The target is an anti-sigma factor from Chitinophagaceae, possibly a single domain of the full protein. The binder is a nanobody, with residues numbered sequentially along each chain rather than by an antibody scheme.

Target sequence: MYNYTPEDLLRFLYHEMNVEDARSLESELSRDWSLREKLAVLKSAQERLNGAMESPRTEVVLNILKYAAATSAQNA

Starting nanobody: QVQLQESGGGLVQAGGSLRLSCAASGRTSTLGAMGWFRQAPGKEREFVAAINLDDGSTKYVDSVKGRFTISRDNSKNTVYLEMNSLKPEDTAVYYCGAKFTSSLSDLDPDAFAYWGQGTQVTVSS

Backbone model:
Amino acid sequence: MYNYTPEDLLRFLYHEMNVEDARSLESELSRDWSLREKLAVLKSAQERLNGAMESPRTEVVLNILKYAAATSAQNA
Amino acid sequence: QVQLQESGGGLVQAGGSLRLSCAASGRTSTLGAMGWFRQAPGKEREFVAAINLDDGSTKYVDSVKGRFTISRDNSKNTVYLEMNSLKPEDTAVYYCGAKFTSSLSDLDPDAFAYWGQGTQVTVSS
Repeated sequence: MYNYTPEDLLRFLYHEMNVEDARSLESELSRDWSLREKLAVLKSAQERLNGAMESPRTEVVLNILKYAAATSAQNA
Repeated sequence: QVQLQESGGGLVQAGGSLRLSCAASGRTSTLGAMGWFRQAPGKEREFVAAINLDDGSTKYVDSVKGRFTISRDNSKNTVYLEMNSLKPEDTAVYYCGAKFTSSLSDLDPDAFAYWGQGTQVTVSS
């Protein structure tokens, strides 16, 4: 069982993961319900942030969210 | 889990049109991209079209550009393939696929996590 961090999931969501790693994560997501739920939480946060990106401070909010999620992944 | 169900296939004469639908059901909120592939007898499954469910961007194989259009409904639960100016070489079983990343940079069938059972499209001359 692979131990994927929230940072891994964020890299996946933001297309920063290489092809081989992305395919491995795709495969694990298809088999692992708990990992899918973690992805769903992060994707919901991404969607809320994307909605706010039409505001004057969207880039600042996006950077804060990515940092906060990456920090939470390290502590988990 | 996610289940994919294709519909809209059938028999049509060359030059005709068909519209395929793929309905996704189950826990669909994590899906990032969906696409259409096709497989003729004795051949490997080949990419046809895909759509990024986050931003709506699309990608097509060259042989269908200008003839086929992929789209989605507002809920992102259903994608469509409008096929116009159909040719006999378009004859195949058409499969709907889905994956978790919304990236369209890797459209190999191995990159897709879920598949439908397929719908037959037959184009007669």

The site on the target is mostly helical, with His15 in a loop. It combines hydrophobic residues (Phe12, Val19, Leu29, Leu39) with charged ones (Arg23, Glu26, Arg36, Glu37, Lys43). All structures and binding effects here are model predictions, and experiments might show otherwise. Each design applies one or more swaps to the incumbent, the best binder so far.

Design 1 is Thr101→Asn in CDR3, where the threonine packs on target Phe12 and makes a backbone hydrogen bond to target Glu26. With this swap, predicted affinity rises, and the design becomes the incumbent. Asparagine keeps both contacts, so they do not explain the gain.

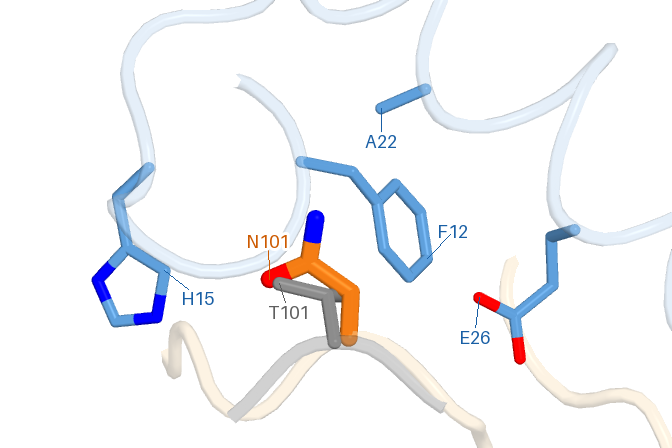
Thr101→Asn with target Phe12, His15, Ala22 and Glu26; close-ups show old side chains in gray, new ones in orange and target residues in blue. Here and below, any dashes link polar atoms that lie close in one sampled model; the discussion ignores those that don't recur across predictions.

Design 2 is Gly32→Asp in CDR1, where the glycine grazes target Lys43. Its predicted affinity is far lower than the incumbent's. No reliable binding pose emerges. Although aspartate could in principle pair with lysine, the loop may lack room for a side chain or need glycine's backbone freedom.

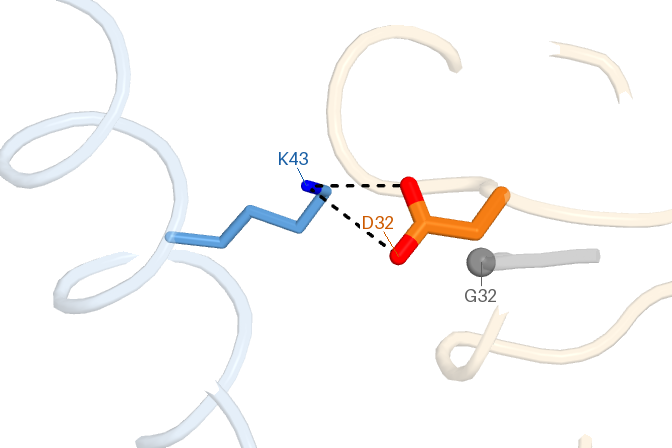
Gly32→Asp with target Lys43.

Design 3 is Ser102→Thr + Ser103→Lys. Both CDR3 serines hydrogen-bond to target His15, Ser103 through its backbone while also packing on the histidine. Set against the incumbent, its modelled binding is much inferior. These contacts survive, and binder Asn101 adds a hydrogen bond to His15. Crowding is possible, but the contacts offer no explanation and neither swap is isolated.

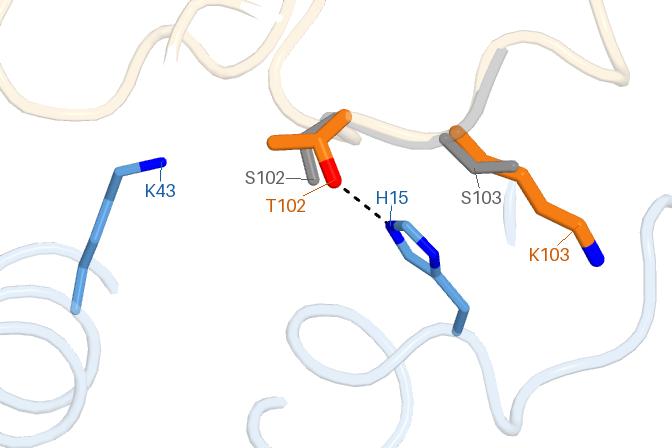
Ser102→Thr + Ser103→Lys with target His15 and Lys43.

Design 4 is Thr30→Ser in CDR1, where the threonine packs on target Leu39 and Ala40. The target is expected to find this an essentially unchanged partner, and the incumbent stays. Serine trades that packing for a hydrogen bond to the Ala40 backbone. Binder Ala113 gains packing on target Glu26 while binder Phe100 loses it on target Ser30, so gains and losses may cancel.

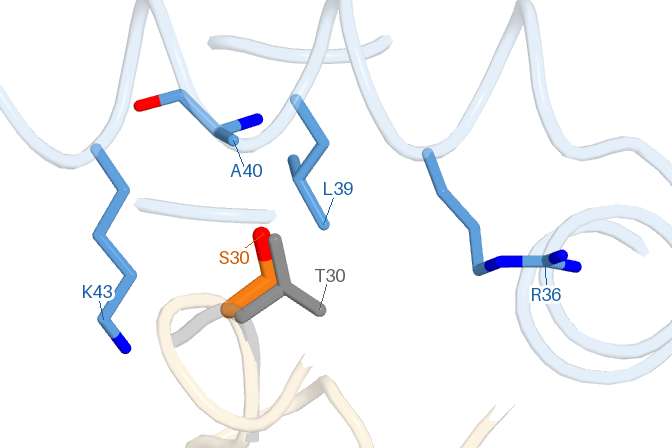
Thr30→Ser with target Arg36, Leu39, Ala40 and Lys43.

Design 5 is Arg27→Val + Leu31→Tyr in CDR1. Arg27 forms a salt bridge with target Glu37, and Leu31 a backbone hydrogen bond to target Lys43. Should the binder carry both swaps, its predicted affinity falls sharply. Valine makes no lasting contact and tyrosine only brushes Lys43, although binder Tyr114 now packs on target Ser30. Losing either polar anchor, or both, could be responsible.

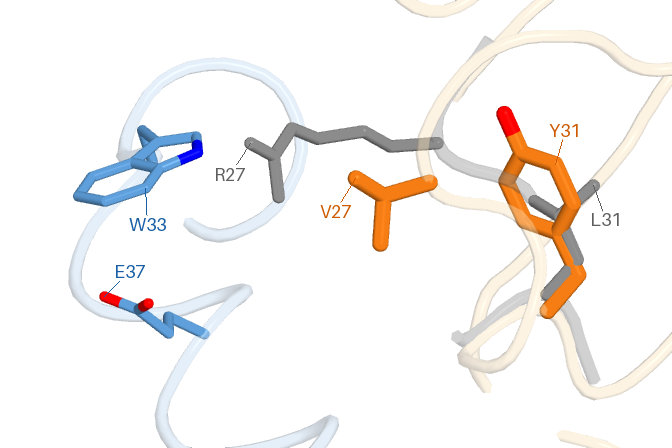
Arg27→Val + Leu31→Tyr with target Trp33 and Glu37.

Design 6 is Phe100→Leu in CDR3. The phenylalanine packs among target Phe12, Glu26, Leu29, Arg36 and Leu39, and its backbone hydrogen-bonds to Glu26. The variant's computed affinity is far below the incumbent's. The complex cannot be modelled with confidence. Leucine is hydrophobic too, but probably cannot fill the space that the broad, flat ring occupies.

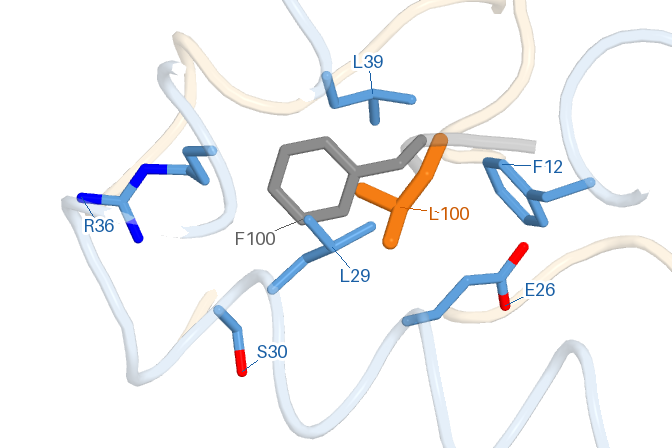
Phe100→Leu with target Phe12, Glu26, Leu29, Ser30, Arg36 and Leu39.

Design 7 is Thr30→Tyr + Phe100→Leu, changing two residues that both pack on target Leu39. Against the incumbent, its predicted binding is greatly inferior. The pose is again uncertain. Leu100 alone has this effect, so the result shows only that Tyr30 does not compensate.

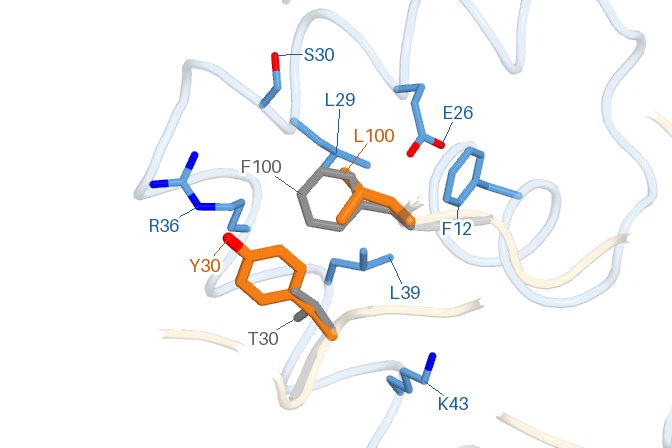
Thr30→Tyr + Phe100→Leu, laid onto the earlier design's pose, with target Phe12, Glu26, Leu29, Ser30, Arg36, Leu39 and Lys43.

Design 8 is Asp54→Ser in CDR2. The aspartate forms a salt bridge with target Lys43 but lies near the like-charged target Glu47. Engineering in serine is predicted to give the target a looser partner. Ser54 has no persistent contact, though binder Ser29 gains a backbone hydrogen bond to Lys43. The salt bridge apparently outweighs any repulsion from Glu47.

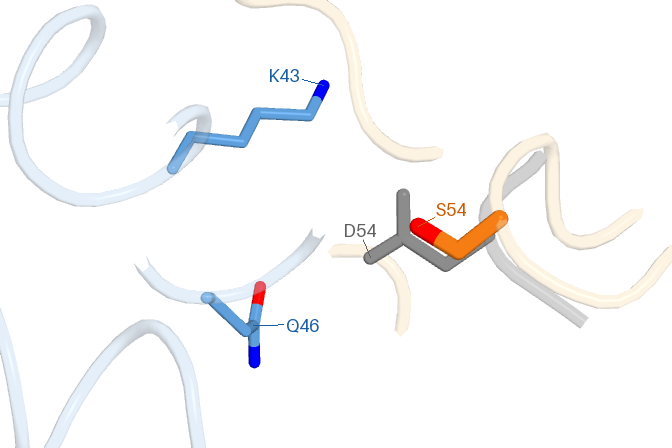
Asp54→Ser with target Lys43 and Gln46.

Design 9 is Arg27→Lys + Phe100→Met, replacing the salt-bridge partner of target Glu37 and the ring beside target Phe12 and Leu29. With these swaps, expected affinity drops steeply. No dependable pose is found. Lysine keeps the charge, while methionine, like leucine, lacks a ring. The missing ring is the likelier cause, though neither swap is tested alone.

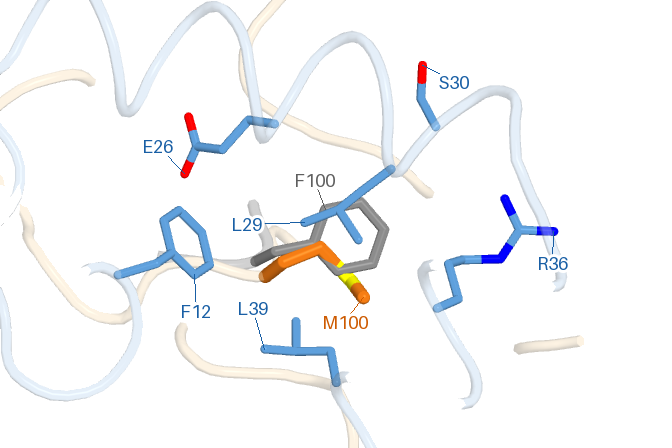
Phe100→Met with target Phe12, Glu26, Leu29, Ser30, Arg36 and Leu39.

Design 10 is Ser29→Tyr in CDR1, where the serine lightly touches target Ala40 and Lys43. Its modelled affinity is lower than the incumbent's. Yet tyrosine packs on target Ala40 and Ser44 and hydrogen-bonds to the Ser44 backbone, and binder Asn101 gains a hydrogen bond to target His15. The added contacts leave the decline unexplained.

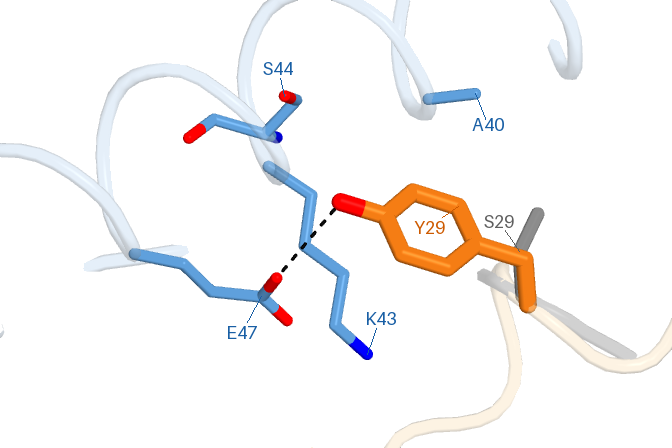
Ser29→Tyr with target Ala40, Lys43, Ser44 and Glu47.

Design 11 is Asn52→Gly + Ala113→Asn. Asn52 in CDR2 skims target His15, and Ala113 in CDR3 skims target Glu26 and Ser30. Compared with the incumbent, its computed binding is far inferior. Gly52 has no stable contact, while Asn113 packs on Glu26 and Ser30. Glycine might loosen CDR2, or asparagine might be costly to bury; the pair cannot distinguish these.

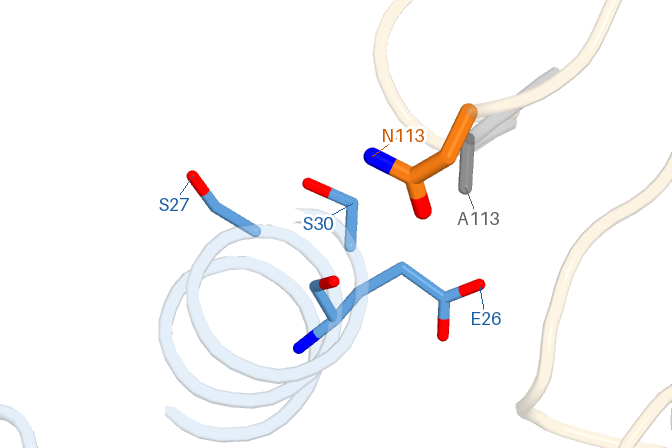
Ala113→Asn with target Glu26, Ser27 and Ser30.

Design 12 is Thr30→Leu + Ala113→Thr. Thr30 rests on target Leu39 and Ala40, and Ala113 just reaches target Glu26 and Ser30. The target is predicted to find this a tighter partner, and it becomes the incumbent. Leucine extends the packing to target Arg36, while Thr113 packs on Glu26 and Ser30 and hydrogen-bonds to Glu26. Binder Phe100 loses its packing on Leu39, and binder Asp108 its salt bridge with target Arg23. A longer nonpolar chain and a well-placed hydroxyl are both plausible gains, but their shares are unknown.

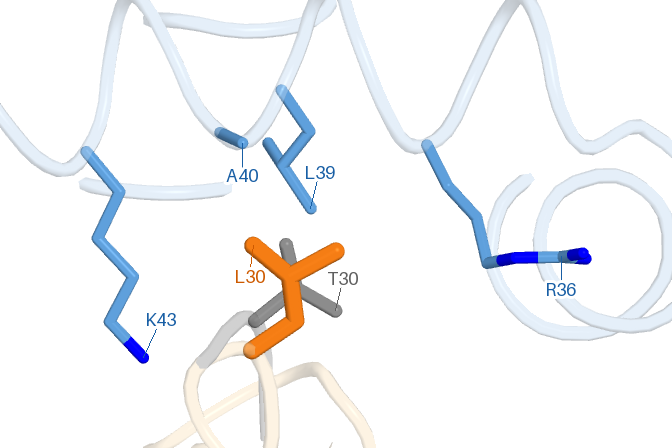
Thr30→Leu with target Arg36, Leu39, Ala40 and Lys43.

Design 13 is Lys99→Arg + Ser103→Ala in CDR3. Lys99 has only marginal contact with target Glu26, while Ser103 packs on target His15 and hydrogen-bonds to it through the backbone. With both swaps, predicted affinity rises, and the design becomes the incumbent. Arginine packs on Glu26, and alanine keeps the His15 contacts, which evidently need no hydroxyl. Closer contact with the acidic Glu26 may help, but neither swap can be credited alone.

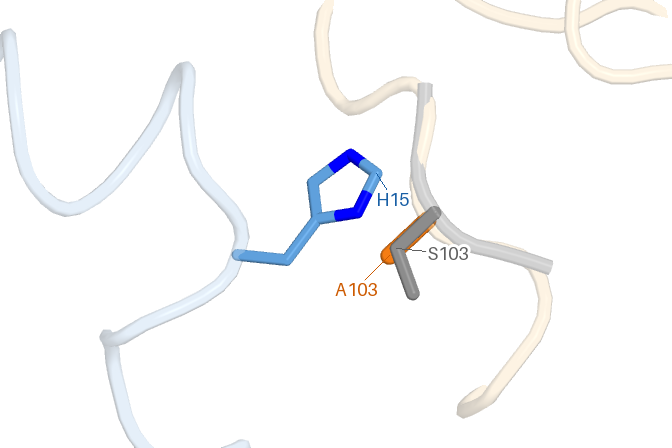
Ser103→Ala with target His15.

Design 14 is Ser102→Ile, replacing a residue that hydrogen-bonds to target His15. Its expected affinity is much lower than the incumbent's. Isoleucine packs on His15 but cannot make that bond, and binder Ala103 loses its backbone bond too. Like threonine in design 3, isoleucine branches near the backbone, which may suit this position poorly.

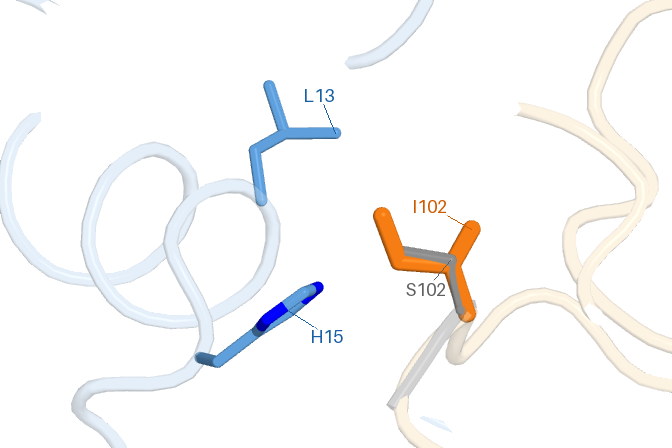
Ser102→Ile with target Leu13 and His15.

Design 15 is Ala103→Trp, where the alanine packs on target His15 and makes a backbone hydrogen bond to it. Set against the incumbent, its predicted binding is far inferior. Tryptophan still packs, but the hydrogen bond disappears. Bulk probably disturbs the fit, consistent with the lysine-bearing design 3.

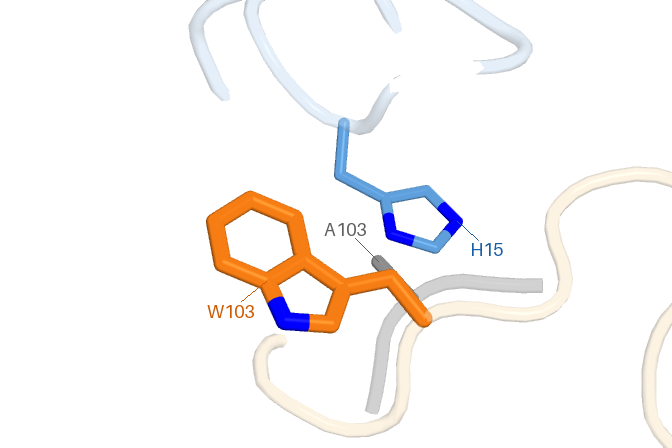
Ala103→Trp with target His15.

Design 16 is Asn52→Glu, at the residue that skims target His15. The modelled result is about as tight a partner for the target, and the incumbent stays. Glutamate makes no regular contact, and binder Asp54 again lies near the like-charged target Glu47. The light touch on His15 appears dispensable, so its loss alone is unlikely to explain design 11.

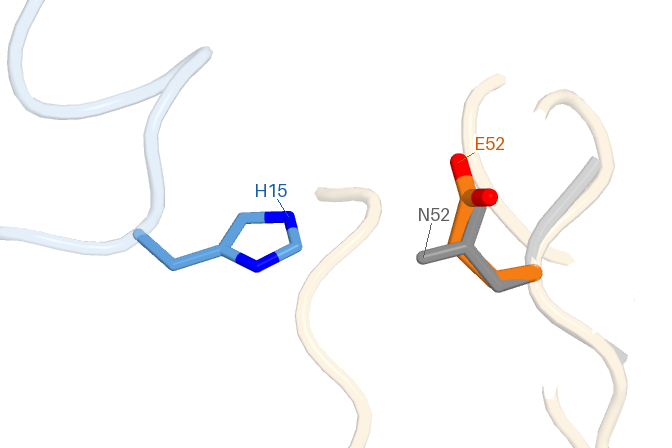
Asn52→Glu with target His15.

Design 17 is Asp110→His in CDR3, where the aspartate grazes target Arg23. Should the binder carry histidine, its predicted affinity holds roughly steady, and the incumbent is retained. Histidine touches Arg23 just as lightly, suggesting that the negative charge here contributes little.

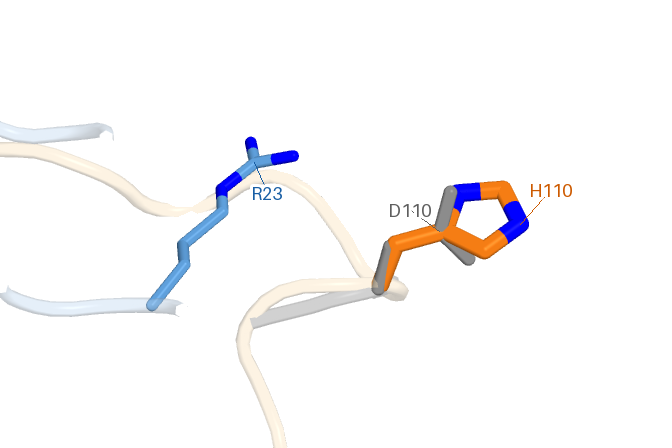
Asp110→His with target Arg23.

The best binder is design 13, carrying Thr30→Leu + Lys99→Arg + Thr101→Asn + Ser103→Ala + Ala113→Thr. It has a confidently modelled interface and is predicted to bind far better than the starting nanobody.

Final sequence: QVQLQESGGGLVQAGGSLRLSCAASGRTSLLGAMGWFRQAPGKEREFVAAINLDDGSTKYVDSVKGRFTISRDNSKNTVYLEMNSLKPEDTAVYYCGARFNSALSDLDPDAFTYWGQGTQVTVSS

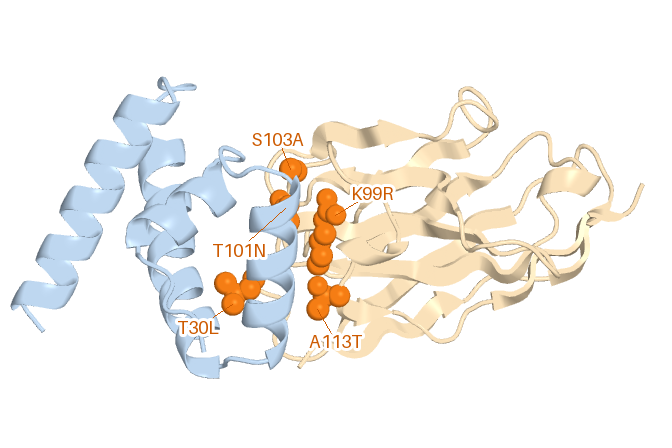
The final complex, with the target in pale blue, the binder in pale orange and side chains that differ from the start as orange spheres.

Against this target, the predictions favor an aromatic ring at binder position 100, seated among target Phe12, Glu26, Leu29 and Arg36. Asn is preferred to Thr at 101, and small residues, Ser102 and Ala103, preserve the hydrogen bonds to target His15. Binder Arg99 and Thr113 meet target Glu26, and binder Leu30 covers target Arg36, Leu39, Ala40 and Lys43, although each arrives in a paired swap.

The favored designs also keep complementary charges: binder Asp54 with target Lys43, binder Arg27 with target Glu37, and binder Asp106 with target Arg23. Only the first is tested alone, and Asp106 is never varied. Binder positions 52 and 110 tolerate Glu and His, respectively, without predicted gain. The predictions argue against aliphatic replacements for Phe100, branching or bulk at 102 and 103, Asp at Gly32, and Tyr at 29, even where a larger side chain adds contacts.